The target is an ABM domain-containing protein from Actinomycetota.

Target sequence: MVLEVTLIDVLPGRDGDFLEAYRLARPLIAGADGCRSVRVKRGTEASTRFLLLVEWDSIEAHEQNFRRTERFAQWRASIATTLAQPPLAEYFTDVIPDDARPHPDHDFFAA

Starting antibody Fv, with heavy chain (HC) and light chain (LC) each numbered sequentially: VH: EVQLLESGGGLVQPGGSLRLSCAASGFTFSGYVMSWVRQAPGKGLEWVSAISGLGGTPYYADSVKGRFTISRDNSKNTLYLQMNSLRAEDTAVYYCAKLPASDGYWGQGTLVTVSS VL: DIQMTQSPSSLSASVGDRVTITCRASQSVFQFLNWYQQKPGKAPKLLIYAADNLESGVPSRFSGSGSGTDFTLTISSLQPEDFATYYCQQWDDDGYITFGQGTKVEIK

The predicted pose of the binder on its target:
Amino acid sequence: MVLEVTLIDVLPGRDGDFLEAYRLARPLIAGADGCRSVRVKRGTEASTRFLLLVEWDSIEAHEQNFRRTERFAQWRASIATTLAQPPLAEYFTDVIPDDARPHPDHDFFAA
Amino acid sequence: EVQLLESGGGLVQPGGSLRLSCAASGFTFSGYVMSWVRQAPGKGLEWVSAISGLGGTPYYADSVKGRFTISRDNSKNTLYLQMNSLRAEDTAVYYCAKLPASDGYWGQGTLVTVSS
Amino acid sequence: DIQMTQSPSSLSASVGDRVTITCRASQSVFQFLNWYQQKPGKAPKLLIYAADNLESGVPSRFSGSGSGTDFTLTISSLQPEDFATYYCQQWDDDGYITFGQGTKVEIK
């Protein structure tokens, strides 16, 4: 399992438009085979900077089931006009296994 | 204010190696894609390489792939370019650039001359 | 790879002229096209990002337009300090970057 981290920079004044587009388009990512979760966070220093966090079964799942498919084309089309530059995905893996708590609905980030 | 300062250029023989550095300040370095762009004497701009901020994913132009290695040290706010197997056609001014989200910046450049 | 073709390669113009430079991509780059100015002996300077967004501190006589494959940089009234070489640059979804070959604007 890998975490996709994608920094998204939107055009000045377009943060609201991006968030609305994301809300409508999120199922394109979340519905892709091998996707486990999708979250977006706003930057505290710049209101036009966002962090897209997606858990995938593997890098291959992201590539084969989303990035190289019509789902990605639709996702990109929905947000593209709000972007200052193309977002680029990066992948991270665990260095220490996640806490395997018996309460998945309370597995909030500890920060 | 954003500042980028390249160093490490010089004269080297064909087949030799150089390591370029770019010291960055005035922004959250780890949050940005950084790039090397070169310009041969009397020629246009040619992209060389880029590296993503957090994960350090490298990208290379075909002309340098396998010979050049881009890297970054986010703890030192420094971008690097290791250049191996240098050729005469690598002779250029090498610029460090913060890729533009909304405020792109370039360093002053450092000259690399590859000559016998 | 996406090819970027600028036109013209050079032009001669007088102070006060309207100058138009075009850039064409071999396939769509959406609006992810930037324009740079470079004066002799200097580093390039960003003018326009995302096709039509003016960089802070850049005079309003500079403007950009276009999307997809065809883009234009316009200088509405050329000033003495605008004699320079201009480059377009695209940045694609896979992280690759390409510059146009440049357009030199010279005094007539």
């Amino acid at each position: 399992m890998v975490l996709e981290v994608t920094l998204i920079d939107v055009l000045p004044g377009r943060d609201g438009d991006f968030l609305e587009a994301y809300r409508l388009a999120r199922p394109l990512i979340a519905g892709a085979d091998g996707c486990r979760s999708v979250r977006v966070k706003r930057g505290t220093e710049a209101s036009t900077r966002f962090l897209l966090l997606v858990e995938w079964d593997s890098i291959e799942a992201h590539e084969q089931n989303f990035r190289r498919t019509e789902r990605f084309a639709q996702w990109r089309a929905s947000i593209a006009t709000t972007l200052a530059q193309p977002p680029l995905a990066e992948y991270f893996t665990d260095v220490i296994p996640d806490d395997a708590r018996p309460h998945p609905d309370h597995d909030f980030f500890a920060a | 204010e954003v500042q980028l300062l390249e160093s490490g250029g010089g004269l080297v023989q064909p087949g030799g190696s150089l390591r370029l550095s770019c010291a960055a300040s005035g922004f959250t370095f780890s949050g940005y894609v950084m790039s090397w762009v070169r310009q041969a004497p009397g020629k246009g701009l040619e992209w060389v390489s880029a590296i993503s901020g957090l994960g350090g994913t490298p990208y290379y132009a075909d002309s340098v792939k396998g010979r050049f290695t881009i890297s970054r040290d986010n703890s030192k706010n420094t971008l690097y370019l290791q250049m191996n197997s240098l050729r005469a056609e690598d002779t250029a001014v090498y610029y460090c650039a913060k890729l533009p989200a909304s405020d792109g910046y370039w360093g002053q450049g450092t000259l690399v001359t590859v000559s016998s | 790879d996406i090819q970027m073709t600028q036109s013209p390669s050079s032009l001669s113009a007088s102070v006060g002229d309207r100058v138009t430079i075009t850039c064409r991509a071999s396939q769509s780059v959406f609006q992810f096209l930037n324009w740079y100015q470079q004066k002799p002996g200097k580093a390039p300077k960003l003018l326009i990002y995302a096709a039509d967004n003016l960089e802070s501190g850049v005079p309003s006589r500079f403007s950009g337009s276009g999307s997809g494959t065809d883009f234009t940089l316009t200088i509405s009234s050329l000033q003495p300090e605008d004699f320079a070489t201009y480059y377009c640059q695209q940045w694609d979804d896979d992280g690759y970057i390409t510059f146009g070959q440049g357009t030199k604007v010279e005094i007539k």

All structures and changes in binding described here are predicted, and none is measured.

Problem: With the starting design as the reference, what do HC T57Y and A101V do? HC T57 grazes target E90, and HC A101 makes a backbone hydrogen bond to target Q85.

Solution: The variant ranks worse. HC V101 rests against target D9 and Q85 without that bond, and HC Y57 finds no steady partner. The added bulk may not repay the lost bond.

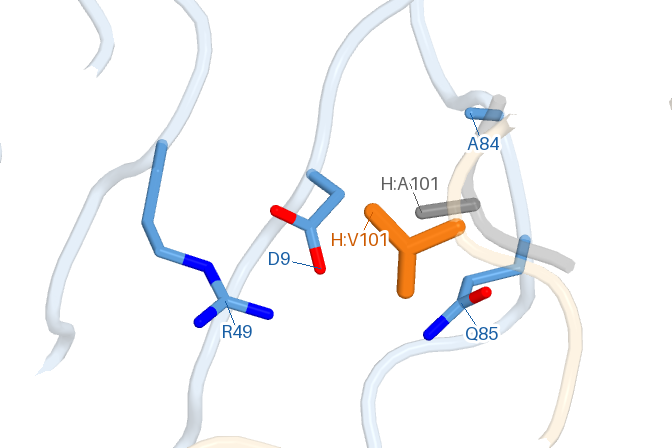
HC A101V near target D9 and Q85, with the old side chain gray, the new one orange and the target blue. Throughout, dashed lines are the polar contacts of just the one model drawn; the text goes by what most predictions agree on, which may be fewer bonds.

Problem: How does HC G55R fare with LC D93E and D94N? HC G55 bonds through its backbone to target E90. LC D93 bonds to target R67 and forms a salt bridge with R76, while LC D94 pairs with R67 and R68.

Solution: Predicted affinity falls sharply. HC R55 reaches target Y91 and F92, and LC E93 keeps R76, but neither LC position holds R67 or R68. Removing a negative charge beside these arginines is a likely cost.

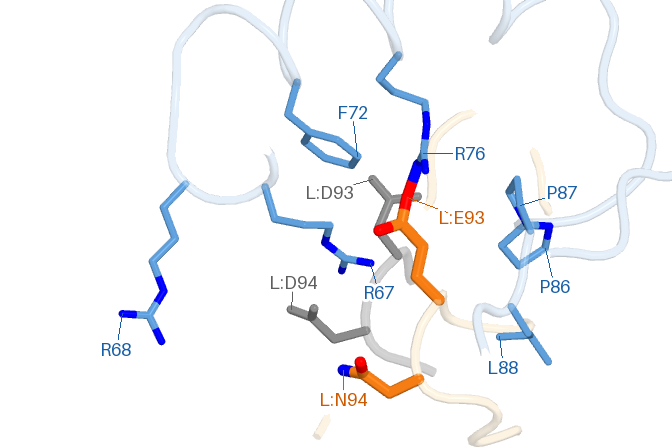
LC D93E and D94N near target R67, R68 and R76.

Problem: What if LC D93E and D94N, at that arginine patch, come with HC G56D? HC G56 makes a backbone hydrogen bond to target E90.

Solution: This variant ranks far worse, and its placement on the target is too uncertain to read contacts from. An aspartate near target E90 could add repulsion to the loss of the LC charge.

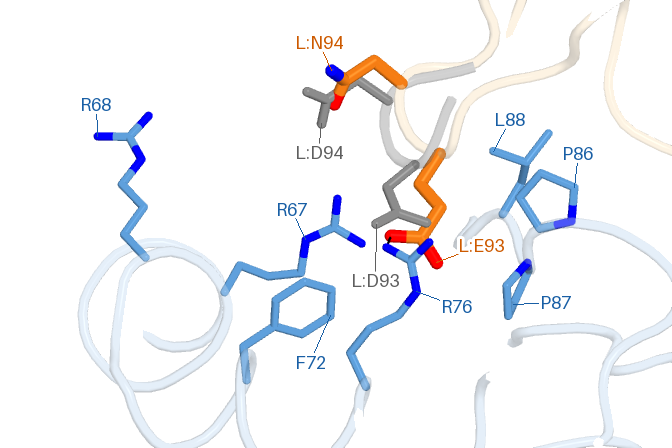
LC D93E and D94N with target R67, R68 and R76.

Problem: What does LC W91Y do alone? The tryptophan lies against target Q85 and P86.

Solution: It is predicted to be very damaging. Tyrosine keeps those contacts and adds a hydrogen bond to the backbone of target A84, while HC L54 loses target L7. The contacts do not explain so large a drop.

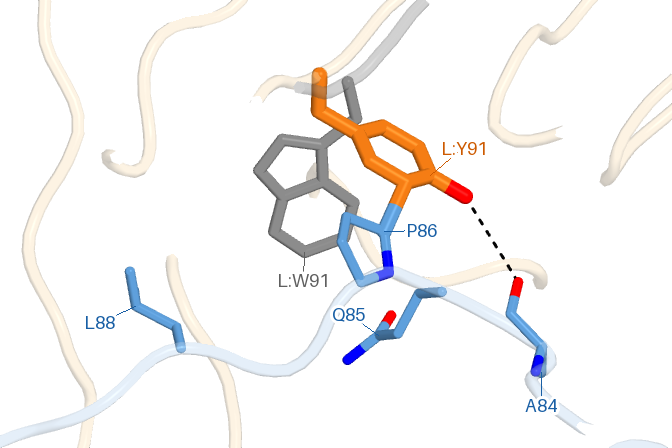
LC W91Y beside target A84, Q85 and P86.

Problem: How do HC Y32R, L54M and G55R combine? HC Y32 leans on target R49, HC L54 touches L7, and both HC L54 and G55 bond through their backbones to E90.

Solution: Predicted affinity is lower. HC M54 adds target V5 and HC R55 adds Y91 and F92, but HC G56 loses its bond to E90. HC R32 also sits close to target R49, so like charges may repel.

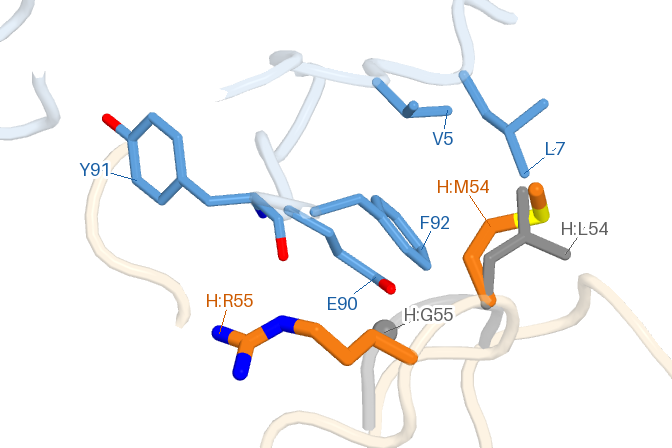
HC L54M and G55R along target V5, L7, E90 and F92.

Problem: What follows from HC G55K, HC L99R and LC F32Y? HC G55 bonds to target E90, HC L99 brushes Q85, and LC F32 covers L83 through P86.

Solution: The set is computed to be strongly unfavorable. The new side chains bond to the target backbone at Y91, P86 and A80, respectively, while LC W91 loses Q85. Burying polar groups may cost more than these bonds return.

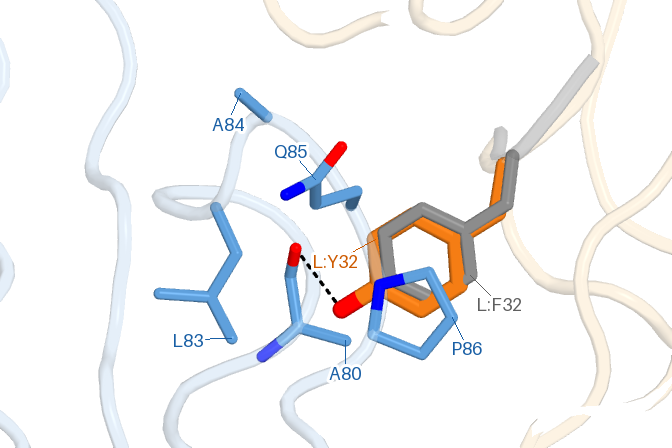
LC F32Y beside target A80 and L83 through P86.

Problem: What about LC F30W, N53Y and W91Q? LC F30 rests on target R76 and A80, LC N53 hardly reaches L11, and LC W91 meets Q85 and P86.

Solution: Predicted affinity increases, and all three mutations enter the reference. LC W30 extends to target A77, LC Y53 settles against L11, and LC Q91 keeps P86. Broader nonpolar contact plausibly helps, though no mutation can be credited alone.

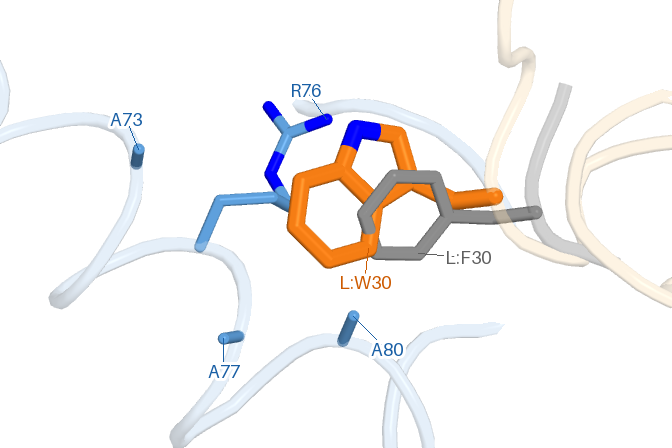
LC F30W against target R76, A77 and A80.

Problem: How do HC T57R, HC Y59M and LC Y53N compare? In this reference, HC T57 hydrogen-bonds to target E90, HC Y59 touches L88, and LC Y53 touches L11.

Solution: They are predicted to be tolerated, with no clear gain, so the reference stays. HC R57 and M59 both contact target L88, and HC R57 bonds to the A89 backbone, perhaps offsetting the fading L11 contact.

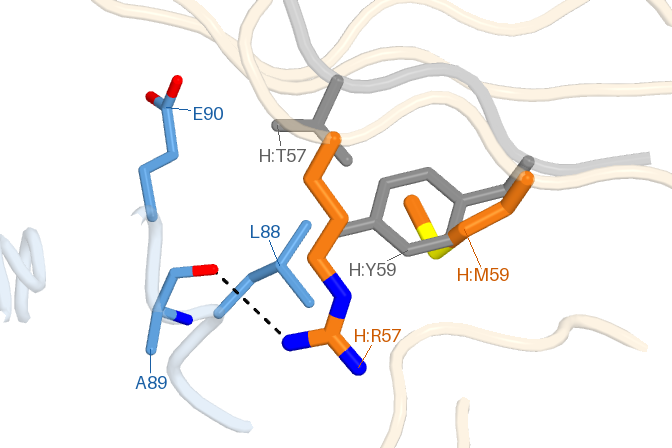
HC T57R and Y59M near target L88, A89 and E90.

Problem: What does HC A101G do, at the residue whose backbone bonds to target Q85?

Solution: Predicted affinity is essentially unchanged, and alanine stays. Glycine only skims Q85, suggesting that this bond matters little here and may not explain the earlier valine variant either.

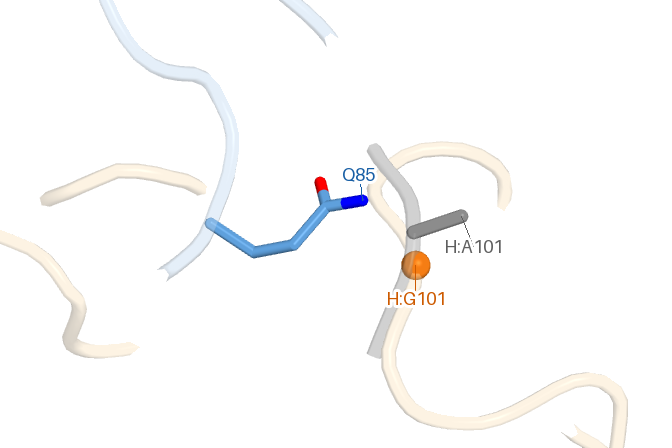
HC A101G beside target Q85.

Problem: How do HC G56R, LC Y53M and LC Q91V fare? HC G56 now only grazes target E90, LC Y53 covers L11, and LC Q91 touches P86.

Solution: Predicted affinity decreases. HC R56 engages target E90 and F92, but HC G55 and T57 lose their bonds to E90. LC V91 keeps P86, while LC M53 scarcely meets L11. A disturbed HC loop may contribute.

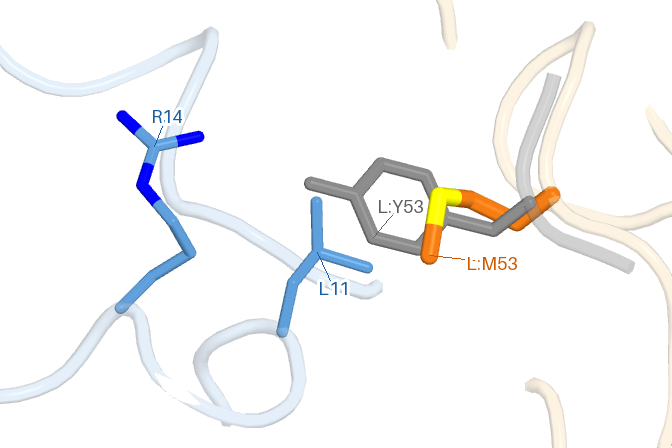
LC Y53M near target L11 and R14.

Problem: What is the effect of HC S52K, where serine hydrogen-bonds to target E90?

Solution: It is computed to be favorable and joins the reference. Lysine lies along target L88 and E90 and bonds to the A89 backbone. HC L54 and T57 gain backbone bonds to E90, though HC Y59 loses L88. The long side chain probably helps seat the loop.

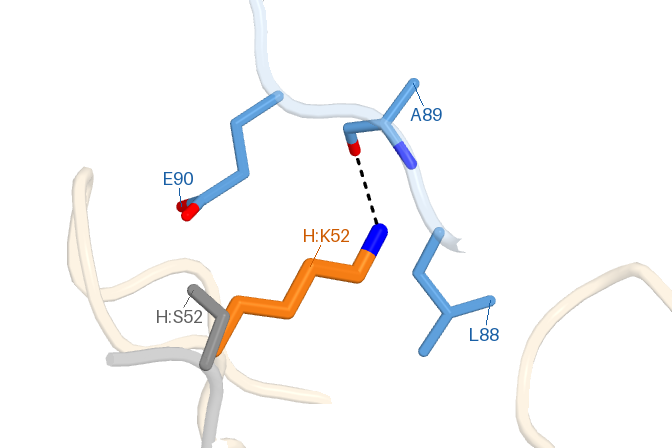
HC S52K beside target L88, A89 and E90.

Problem: What happens with HC K52S and LC Q31F? HC K52 spans target L88 to E90, and LC Q31 hydrogen-bonds to the backbone of target A80 and L83.

Solution: The pair ranks worse. The backbone bonds gained with lysine disappear, and LC F31 touches target T81 but cannot donate side-chain hydrogen bonds. The reversion alone could account for the decline.

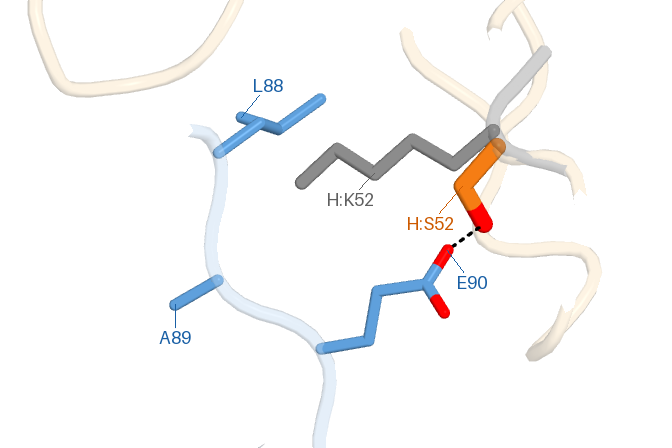
HC K52S with target L88, A89 and E90.

Problem: How does LC D92E fare, where aspartate makes only glancing contact with target P86?

Solution: Predicted affinity is lower. Glutamate forms a salt bridge with target R76, but LC D93 and D94 both let go of R67, and LC A50 loses L11. The new pairing seems to displace more useful ones.

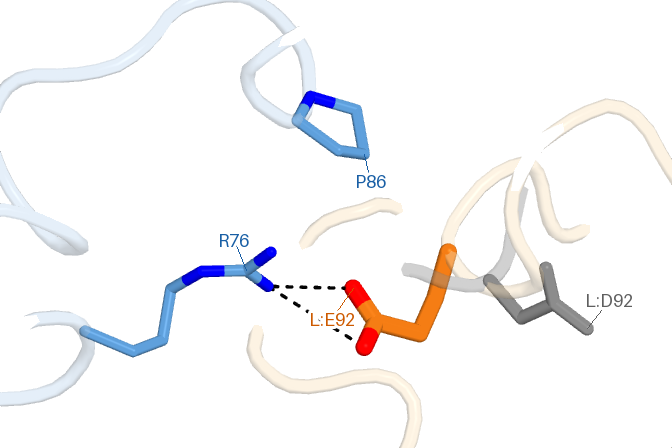
LC D92E near target R76 and P86.

Problem: What do HC T57A and LC D94L do? HC T57 bonds to target E90 through backbone and side chain, and LC D94 pairs with target R67 and R68.

Solution: They are predicted to be highly damaging. HC A57 has no lasting contact, LC L94 just brushes target L88, and LC D93 loses R67. Every variant replacing LC D94 ranks far worse, which points to its charge, although none changes it alone.

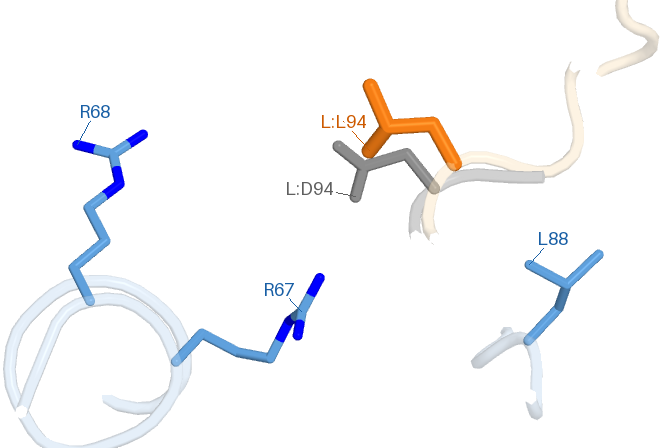
LC D94L near target R67, R68 and L88.

Problem: What comes of LC Q31N and Y49L? LC Q31 bonds to the backbone of target A80 and L83, and framework residue LC Y49 touches target L11.

Solution: The pair is predicted to be advantageous and becomes part of the reference. LC N31 keeps the A80 bond and LC L49 keeps L11, while LC F32 trades target A84 for R76 and A80. Smaller side chains may let the LC settle against the helix.

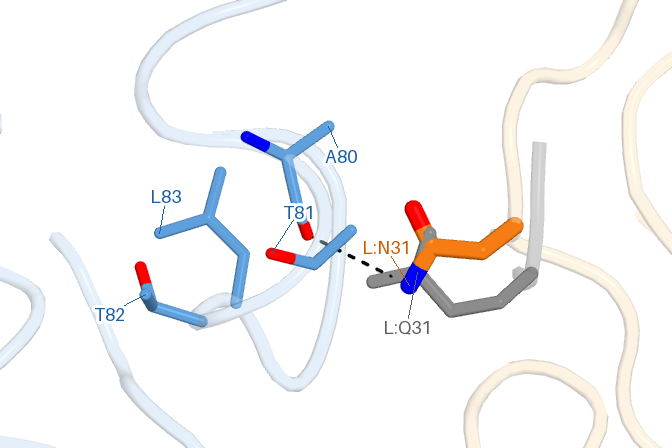
LC Q31N beside target A80 and L83.

Problem: How do HC Y32Q, LC F32M and LC Y53G fare? HC Y32 rests on target R49, LC F32 on R76, A80, L83, Q85 and P86, and LC Y53 on L11 and P12.

Solution: Predicted affinity decreases steeply. HC Q32 hardly reaches target R49, LC M32 gives up R76 and A80, and LC G53 has no steady contact. Losing these aromatic rings together probably strips away too much packing.

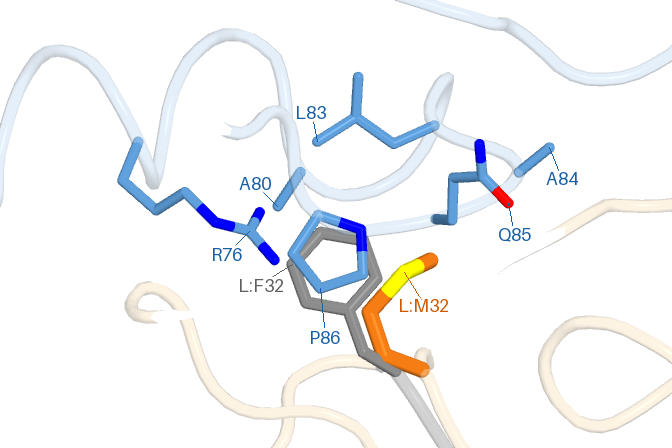
LC F32M near target R76, A80 and L83 through P86.

The best design carries HC S52K and LC F30W, Q31N, Y49L, N53Y and W91Q. It ranks far better than the start, and its interface is predicted with confidence.

Final sequences: VH: EVQLLESGGGLVQPGGSLRLSCAASGFTFSGYVMSWVRQAPGKGLEWVSAIKGLGGTPYYADSVKGRFTISRDNSKNTLYLQMNSLRAEDTAVYYCAKLPASDGYWGQGTLVTVSS VL: DIQMTQSPSSLSASVGDRVTITCRASQSVWNFLNWYQQKPGKAPKLLILAADYLESGVPSRFSGSGSGTDFTLTISSLQPEDFATYYCQQQDDDGYITFGQGTKVEIK

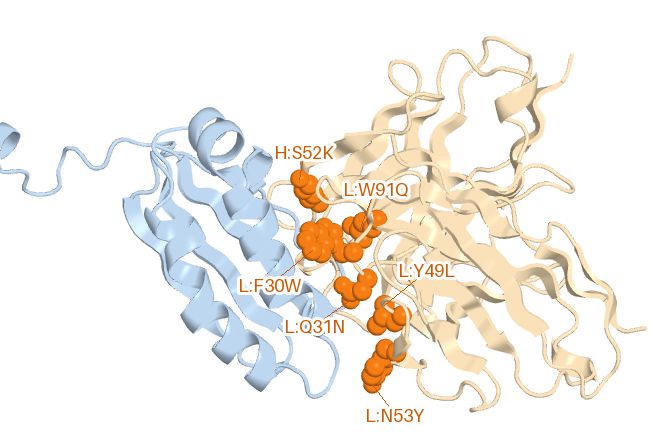
The final complex, with the target pale blue, the binder pale orange and side chains that differ from the start as orange spheres.

For this target, the predictions favor aspartates at LC 93 and 94, facing target R67 and R76. They favor aromatic side chains at LC 30 and 32, over the target's R76 to A80 helix and the following loop, with a small hydrogen-bond donor at LC 31. LC L49 and Y53 cover target L11, and LC Q91 meets P86, though these choices are only tested in combinations.

On the HC, the clearest predicted gain is lysine at 52, beside a loop from HC L54 to T57 whose backbone bonds to target E90. HC Y32 suits target R49.

The predictions argue against removing the charge at LC 94, lengthening LC D92, putting tyrosine at LC 91 or shedding several interface aromatics at once. Variants with charged replacements for HC G55 or G56 also rank worse, always alongside other mutations. An extra hydrogen bond or salt bridge is no guarantee of higher predicted affinity, particularly when neighboring contacts are lost.